# Fitting an antibody to the strands of a Methanobrevibacter adhesin

A protein surface that mixes apolar and charged side chains poses a chemical problem: a binder must bury the former without depriving the latter of water or hydrogen-bond partners. The site on this adhesin from Methanobrevibacter sp., formed mostly by β-strands, was such a surface. All structures and binding effects described here were inferred by computation, not observed.

Target sequence, possibly a single domain: MTANSYTGFINTNRLYETIASVASFSFTSGKKYVMQVRGSAEIKIANAEFEVRNEKFEYDAGDDTIYIKTDGVGCTLTILEG

Starting antibody Fv: VH: QVQLVQSGAEVKKPGESVKVSCKASGYTSTVHPLHWVRQAPGQGLEWMGWIVPQFTVIQYNEKFKGRVTITADKSTSTAYMELSSLRSEDTAVYYCARLGTGDEYWGQGTTVTVSS VL: DIQMTQSPSSLSASVGDRVTITCKASQNIYSYLAWYQQKPGKAPKLLISSASSLQSGVPSRFSGSGSGTDFTLTISSLQPEDFATYFCQQDWTGPWTFGQGTKVEIK

Backbone model:
Amino acid sequence: MTANSYTGFINTNRLYETIASVASFSFTSGKKYVMQVRGSAEIKIANAEFEVRNEKFEYDAGDDTIYIKTDGVGCTLTILEG
Amino acid sequence: QVQLVQSGAEVKKPGESVKVSCKASGYTSTVHPLHWVRQAPGQGLEWMGWIVPQFTVIQYNEKFKGRVTITADKSTSTAYMELSSLRSEDTAVYYCARLGTGDEYWGQGTTVTVSS
Amino acid sequence: DIQMTQSPSSLSASVGDRVTITCKASQNIYSYLAWYQQKPGKAPKLLISSASSLQSGVPSRFSGSGSGTDFTLTISSLQPEDFATYFCQQDWTGPWTFGQGTKVEIK
Repeated sequence: MTANSYTGFINTNRLYETIASVASFSFTSGKKYVMQVRGSAEIKIANAEFEVRNEKFEYDAGDDTIYIKTDGVGCTLTILEG
Repeated sequence: QVQLVQSGAEVKKPGESVKVSCKASGYTSTVHPLHWVRQAPGQGLEWMGWIVPQFTVIQYNEKFKGRVTITADKSTSTAYMELSSLRSEDTAVYYCARLGTGDEYWGQGTTVTVSS
Repeated sequence: DIQMTQSPSSLSASVGDRVTITCKASQNIYSYLAWYQQKPGKAPKLLISSASSLQSGVPSRFSGSGSGTDFTLTISSLQPEDFATYFCQQDWTGPWTFGQGTKVEIK
């Protein structure tokens, strides 16, 4: 059972925004998450950047802020704890 | 200047596990994706997944999810790929590689032989 | 998964020949295609990214073209060091997938 989750459409209009603000979602340091993007987005954590397109990835949350940047059409972001 | 040095060859029996290491030396970048790719004898290349070691961001090839675990130790600049429940068709050369950033680096490859 | 199909599986050519290798994706990958060269006992070497962007240090006789589902690697004048196996690879979406390879041999 997921204790903390998010699914929603987001559009940062080519700007990096914190995932916390655009999803109104709080990551807990030390917890693991599955992140899924339908559409395209760039993810940034400190100086690491990578693209995600219609795929998911696993993320061990730490103290660094995680950002998302969409193109002009936006994407659907899903976040599941565990 | 950057080198990826992999652990040595392994001979395994079906049902066992193997853990291959990949140590970055020279300039180390734990914020770039490190990929695992394998190549069976006489076959093409097969992508297994990637990790951003600094933040443990991981993507797996669904074909291997359930049998593969990709990890990293940031303090030693070493990434690991563990493949469990080995079968003879897992016999291959396993590569770690830094791809997709303009600079490309490949490890020397690790031969894993699974013989029954 | 996106399947990548190369043609031909092998070819024989002479030094100086123009060589063309094709790669077809099972669905639109836009221009997210790379070409690799691999010699026996060695790791692959990236030649071309983004369908047509030549990597630093790669001779200009190599070129790539195409978009969508149909892609081509061309060697304008084959040199002795170009006898190798060539792979295409899509990096549009996971899982990243490779073509089965094209072996270029000396005639």

HC and LC mark the binder's heavy and light chains, each numbered sequentially rather than by an antibody scheme. Residues without either label belong to the target. The starting design served as the first running best.

## CDR-H1, CDR-L3 and the apolar patch

Together, HC Val31Thr in CDR-H1 and LC Thr93Ser in CDR-L3 were predicted to disfavor binding. HC Val31 had rested against Asn47 and Ala48, while LC Thr93 had hydrogen-bonded to the Arg53 backbone. Each substitution gave up a methyl group, but the variant could not be docked reliably, and neither could be singled out.

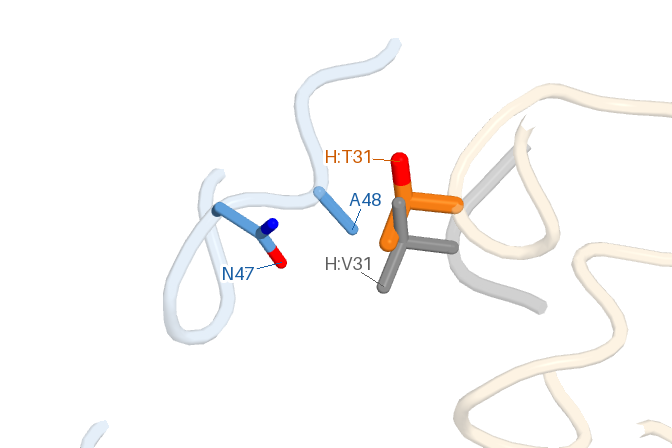
HC Val31Thr beside Asn47 and Ala48, with the old side chain gray, the new one orange and target residues blue. Dashes in these pictures mark polar contacts in a single prediction; the discussion ignores those that don't recur across predictions.

Grafting LC Gly94Pro onto the running best loosened its predicted grip. The glycine backbone had hydrogen-bonded to Glu55, and the variant had no dependable pose. Proline restricts the backbone and lacks an amide hydrogen, either of which might have disturbed that contact.

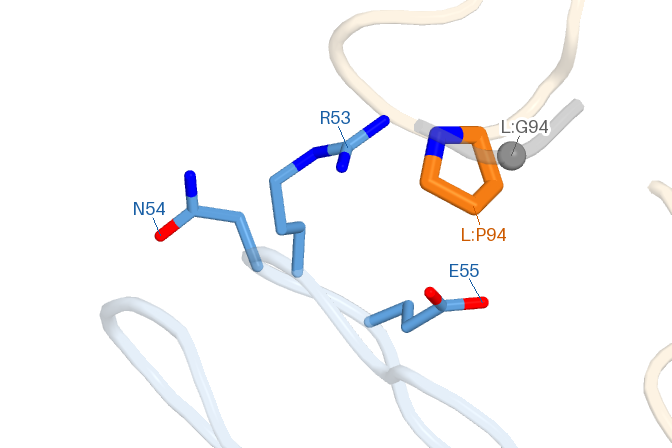
LC Gly94Pro with Arg53, Asn54 and Glu55.

Relative to the running best, HC Phe55Ile in CDR-H2 made the modelled interaction much stronger. Phenylalanine had lain against Ile45, Ala48 and Asp64; isoleucine kept only the apolar partners. Alongside it, HC Thr56 gained a backbone hydrogen bond with Asp60, and HC Val57 reached Tyr59. The smaller side chain probably let the loop settle closer to the target strand. This variant became the running best.

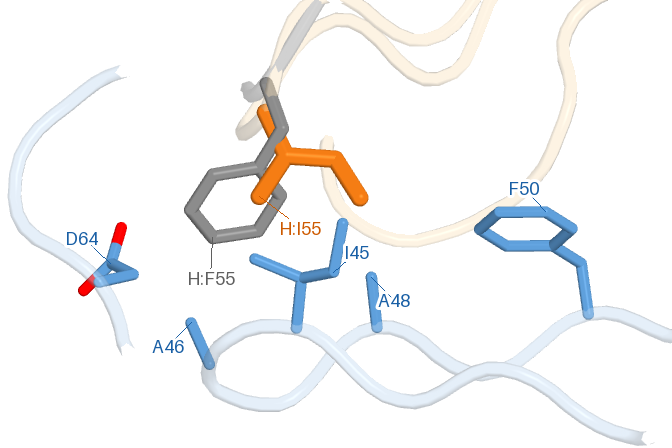
HC Phe55Ile among Ile45, Ala46, Ala48, Phe50 and Asp64.

LC Thr93Gly with LC Gly94Tyr was predicted to disfavor binding strongly. The original residues had hydrogen-bonded to Arg53 and Glu55, whereas the variant's placement was uncertain. Removing one side chain and adding a bulky neighbor may have reshaped CDR-L3.

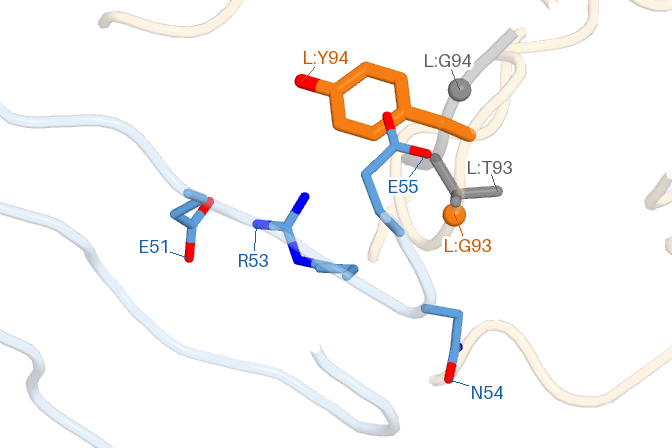
LC Thr93Gly and LC Gly94Tyr near Glu51, Arg53, Asn54 and Glu55.

Adding HC Val31Asp to the running best improved its computed grip, and the substitution was carried forward. Aspartate preserved valine's packing against Asn47 and Ala48 and added a hydrogen bond to Asn47. A carboxylate can accept such a bond from asparagine, which plausibly explained the gain.

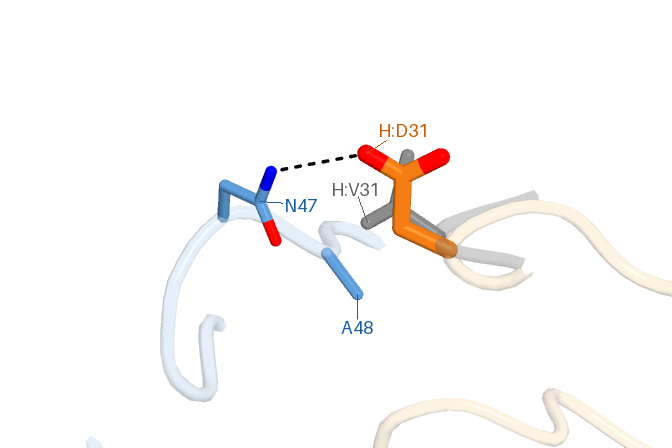
HC Val31Asp beside Asn47 and Ala48.

## The heavy-chain loops and the strand around Asp60

Compared with the running best, HC Thr56Gly made the predicted interaction weaker. The backbone hydrogen bond with Asp60 survived, but packing against that residue disappeared, as did the contact between HC Val57 and Tyr59. In this setting, threonine may have helped seat the loop.

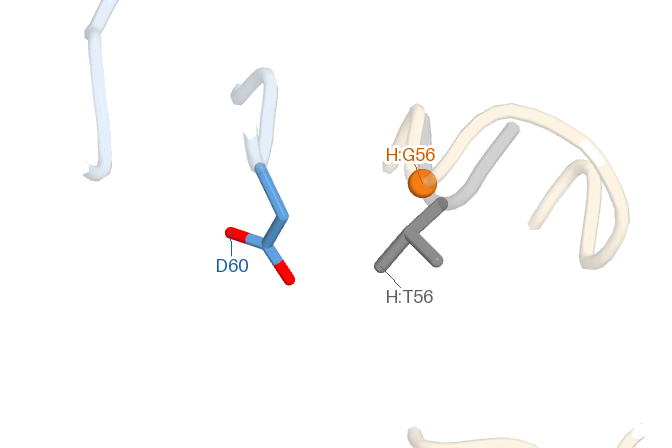
HC Thr56Gly next to Asp60.

HC Thr56Tyr and HC Val57His together were expected to disfavor binding heavily. Threonine had paired with Asp60, and valine had nestled against Phe50, Phe57 and Tyr59. No trustworthy pose emerged; the two rings may have been too bulky for such a close approach.

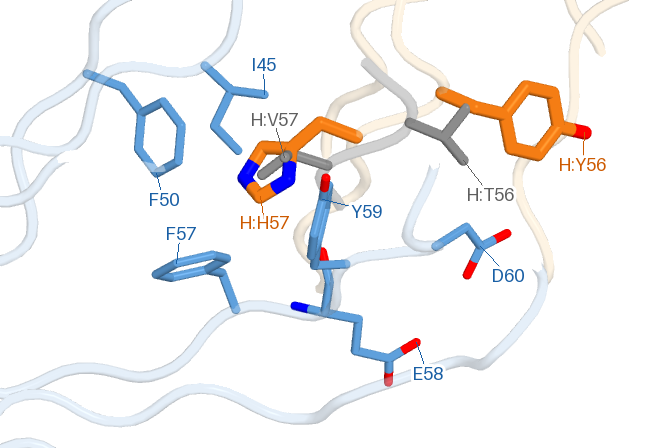
HC Thr56Tyr and HC Val57His, laid onto the earlier design's pose, with Ile45, Phe50, Phe57, Glu58, Tyr59 and Asp60.

Grafting HC Thr101Ser onto the running best left its modelled grip about the same. Neither side chain at this CDR-H3 position touched the target consistently, so the lost methyl presumably mattered little. Threonine was retained.

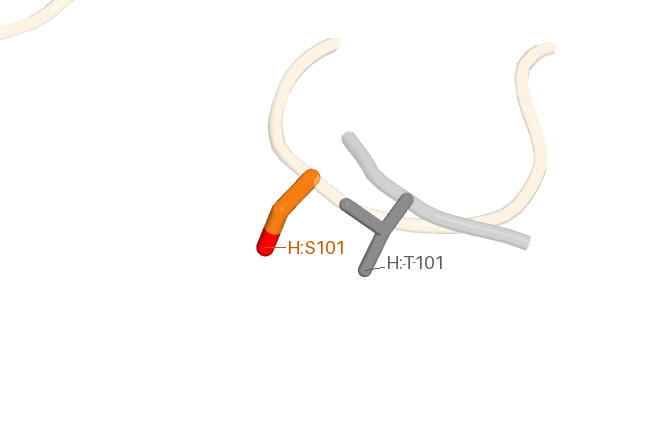
HC Thr101Ser, with the old binder laid onto the new pose and no target residue close enough to draw.

## The light chain around Arg53

Relative to the running best, LC Thr93Ala made the computed interaction far weaker. Threonine had both packed against Arg53 and hydrogen-bonded to its backbone, while alanine scarcely reached it. This isolated substitution suggested that threonine's hydroxyl and branched shape were valuable, consistent with the earlier paired variants containing serine or glycine here.

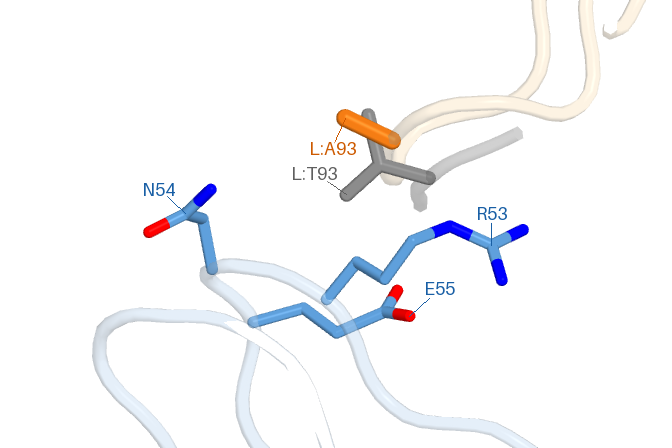
LC Thr93Ala beside Arg53, Asn54 and Glu55.

LC Tyr32Glu in CDR-L1, combined with LC Trp92Asp in CDR-L3, was predicted to disfavor binding markedly. Both aromatic residues had packed against Arg53 and hydrogen-bonded to it. The aspartate formed a salt bridge with Arg53, but the glutamate found no stable partner, and LC Thr93 lost its hydrogen bond. An ion pair apparently could not replace aromatic surfaces around the arginine.

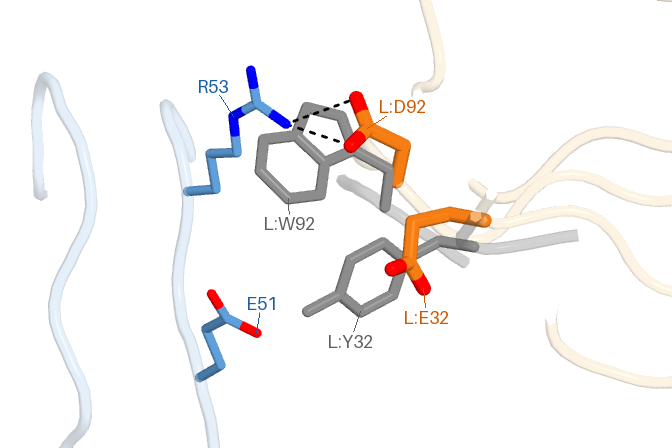
LC Tyr32Glu and LC Trp92Asp near Glu51 and Arg53.

## CDR-H2 over Phe50 and Asp60

Introducing HC Val52Ile with HC Thr56Gly improved the predicted grip, and the pair entered the running best. Valine had only grazed Ala48, whereas the longer isoleucine packed against Phe50, which HC Ile55 now also reached. Glycine again kept the backbone bond to Asp60 and lost the packing. Because it had been unfavorable alone, the gain probably came from HC Ile52, although that residue was never tested with the threonine.

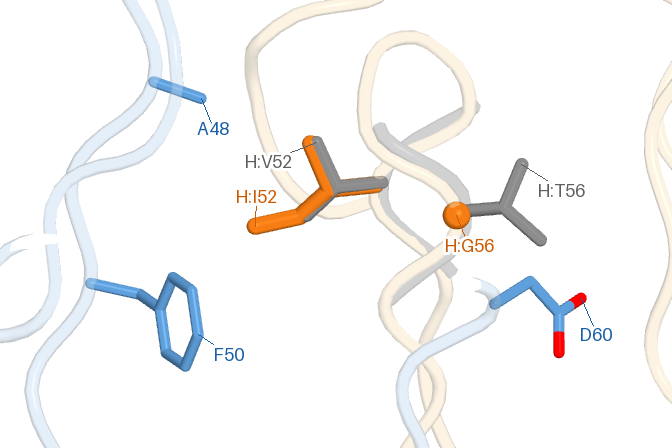
HC Val52Ile and HC Thr56Gly with Ala48, Phe50 and Asp60.

Against the new running best, HC Gly56Asn made the modelled interaction neither clearly stronger nor weaker. Asparagine kept the backbone bond and restored packing against Asp60, so that packing alone did not explain the outcomes at this position. Glycine stayed.

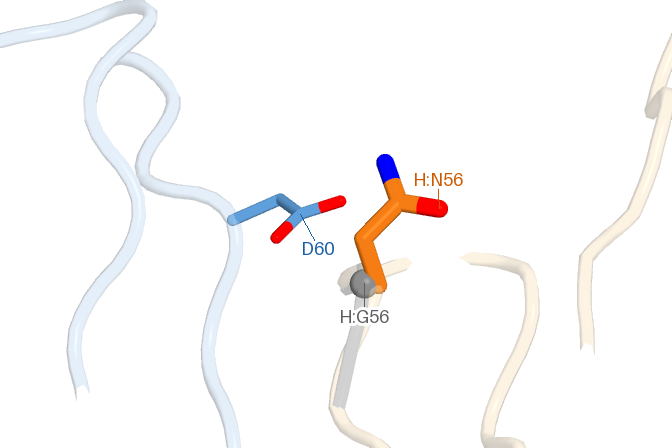
HC Gly56Asn next to Asp60.

## The residues around Glu55

HC Ile58Lys together with LC Gly94Arg was predicted to disfavor binding. Lysine kept isoleucine's backbone pairing with Glu58, packed against it and formed a salt bridge with Asp60. Arginine traded glycine's backbone bond to Glu55 for packing and a salt bridge there, plus a hydrogen bond to the Glu51 backbone. However, HC Ile55 left Phe50, HC Glu62 left Lys56, and LC Thr93 lost its bond to Arg53. Accommodating the long side chains may have cost more than their charges returned.

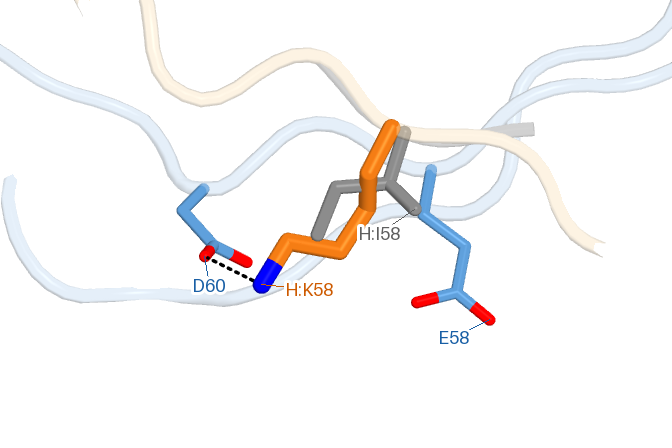
HC Ile58Lys beside Glu58 and Asp60.

Grafting LC Trp96Arg onto the running best tightened its expected grip, and the substitution was kept. Tryptophan at this CDR-L3 position had made no lasting target contact, whereas arginine formed a salt bridge with Glu55, despite lying near the like-charged Arg53. LC Asp91 gained a backbone hydrogen bond to Arg53, while LC Tyr32 lost its bond to that residue. The charge probably paid off because it reached Glu55 from a previously unengaged position.

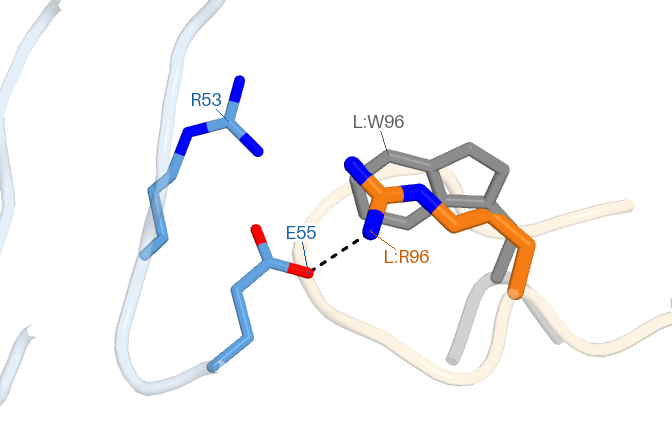
LC Trp96Arg with Arg53 and Glu55.

Relative to the running best, HC Val57Leu with LC Gly94Asp made the predicted interaction much weaker. Valine had packed against Phe50 and Phe57, and glycine had bonded to Glu55; the variant yielded no credible pose. Leucine may have crowded the rings, or aspartate may have been repelled by Glu55. Every variant replacing LC Gly94 had fared worse, hinting at a backbone or space constraint.

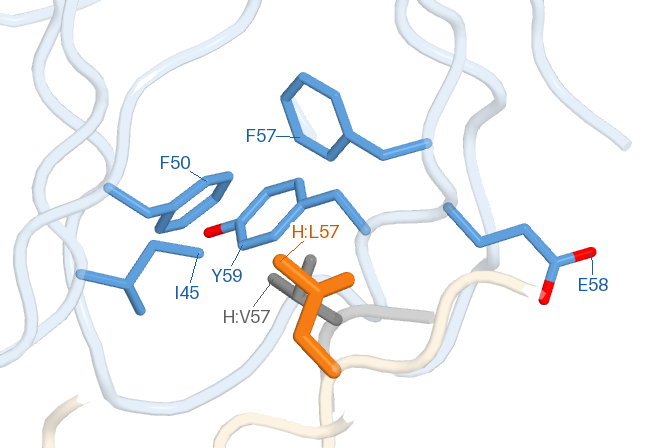
HC Val57Leu among Ile45, Phe50, Phe57, Glu58 and Tyr59.

HC Gln59Leu in CDR-H2, paired with LC Tyr30Asp in CDR-L1, was predicted to favor binding, and both were carried forward. Glutamine had hydrogen-bonded to Glu55 and the Lys56 backbone; leucine instead packed against Glu55 and Phe57. Neither residue at LC position 30 held a target contact. Nearby, LC Tyr32 gained hydrogen bonds to Glu51 and Arg53, and LC Thr93 packed against Arg53. LC Asp91 lost its bond to Arg53, but LC Arg96 no longer sat close to that positive charge. Added apolar contact or a reseated light chain could each have contributed.

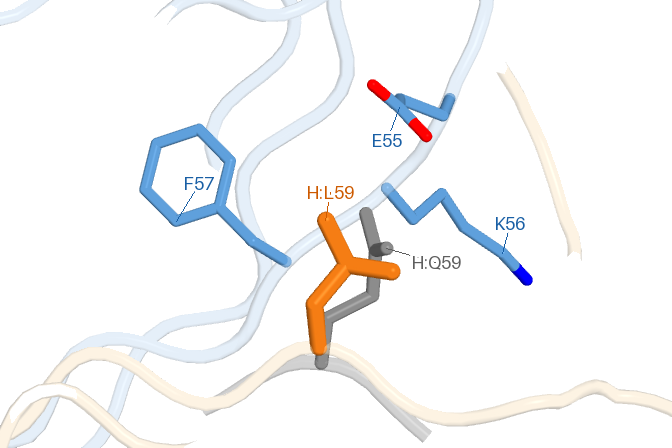
HC Gln59Leu beside Glu55, Lys56 and Phe57.

## The assembled interface

That variant was the best overall, with a confidently modelled interface and far better predicted binding than the start. It carried HC Val31Asp, Val52Ile, Phe55Ile, Thr56Gly and Gln59Leu, along with LC Tyr30Asp and Trp96Arg.

Final design: VH: QVQLVQSGAEVKKPGESVKVSCKASGYTSTDHPLHWVRQAPGQGLEWMGWIIPQIGVILYNEKFKGRVTITADKSTSTAYMELSSLRSEDTAVYYCARLGTGDEYWGQGTTVTVSS VL: DIQMTQSPSSLSASVGDRVTITCKASQNIDSYLAWYQQKPGKAPKLLISSASSLQSGVPSRFSGSGSGTDFTLTISSLQPEDFATYFCQQDWTGPRTFGQGTKVEIK

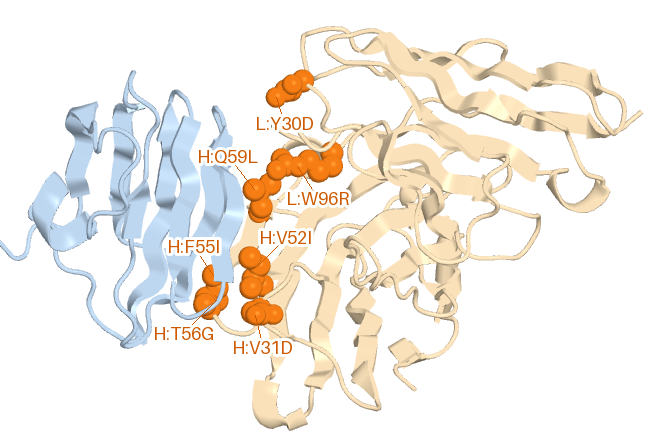
The final complex, with the target pale blue, the binder pale orange and side chains differing from the start shown as orange spheres.

## What this target asked of a binder

The predictions favored apolar cover over Ile45, Ala48, Phe50 and Phe57, supplied by HC Trp50, Ile52, Ile55, Val57 and Leu59. Beside this patch, HC positions 56 and 58 paired backbone to backbone with Asp60 and Glu58, and glycine or asparagine served about equally at HC position 56. Aspartate was preferred to valine at HC position 31, although only its packing against Ala48 persisted in the final model.

On the light chain, the predictions favored aromatic LC Tyr32 and Trp92 around Arg53, with LC Thr93 bonding to its backbone. Glu55 was best served by the backbone of LC Gly94 and the positive charge of LC Arg96.

They argued against phenylalanine at HC position 55, shrinking LC Thr93 and replacing LC Gly94. Less directly, paired substitutions warned against enlarging HC Val57 and against pursuing salt bridges at the expense of established packing and hydrogen bonds.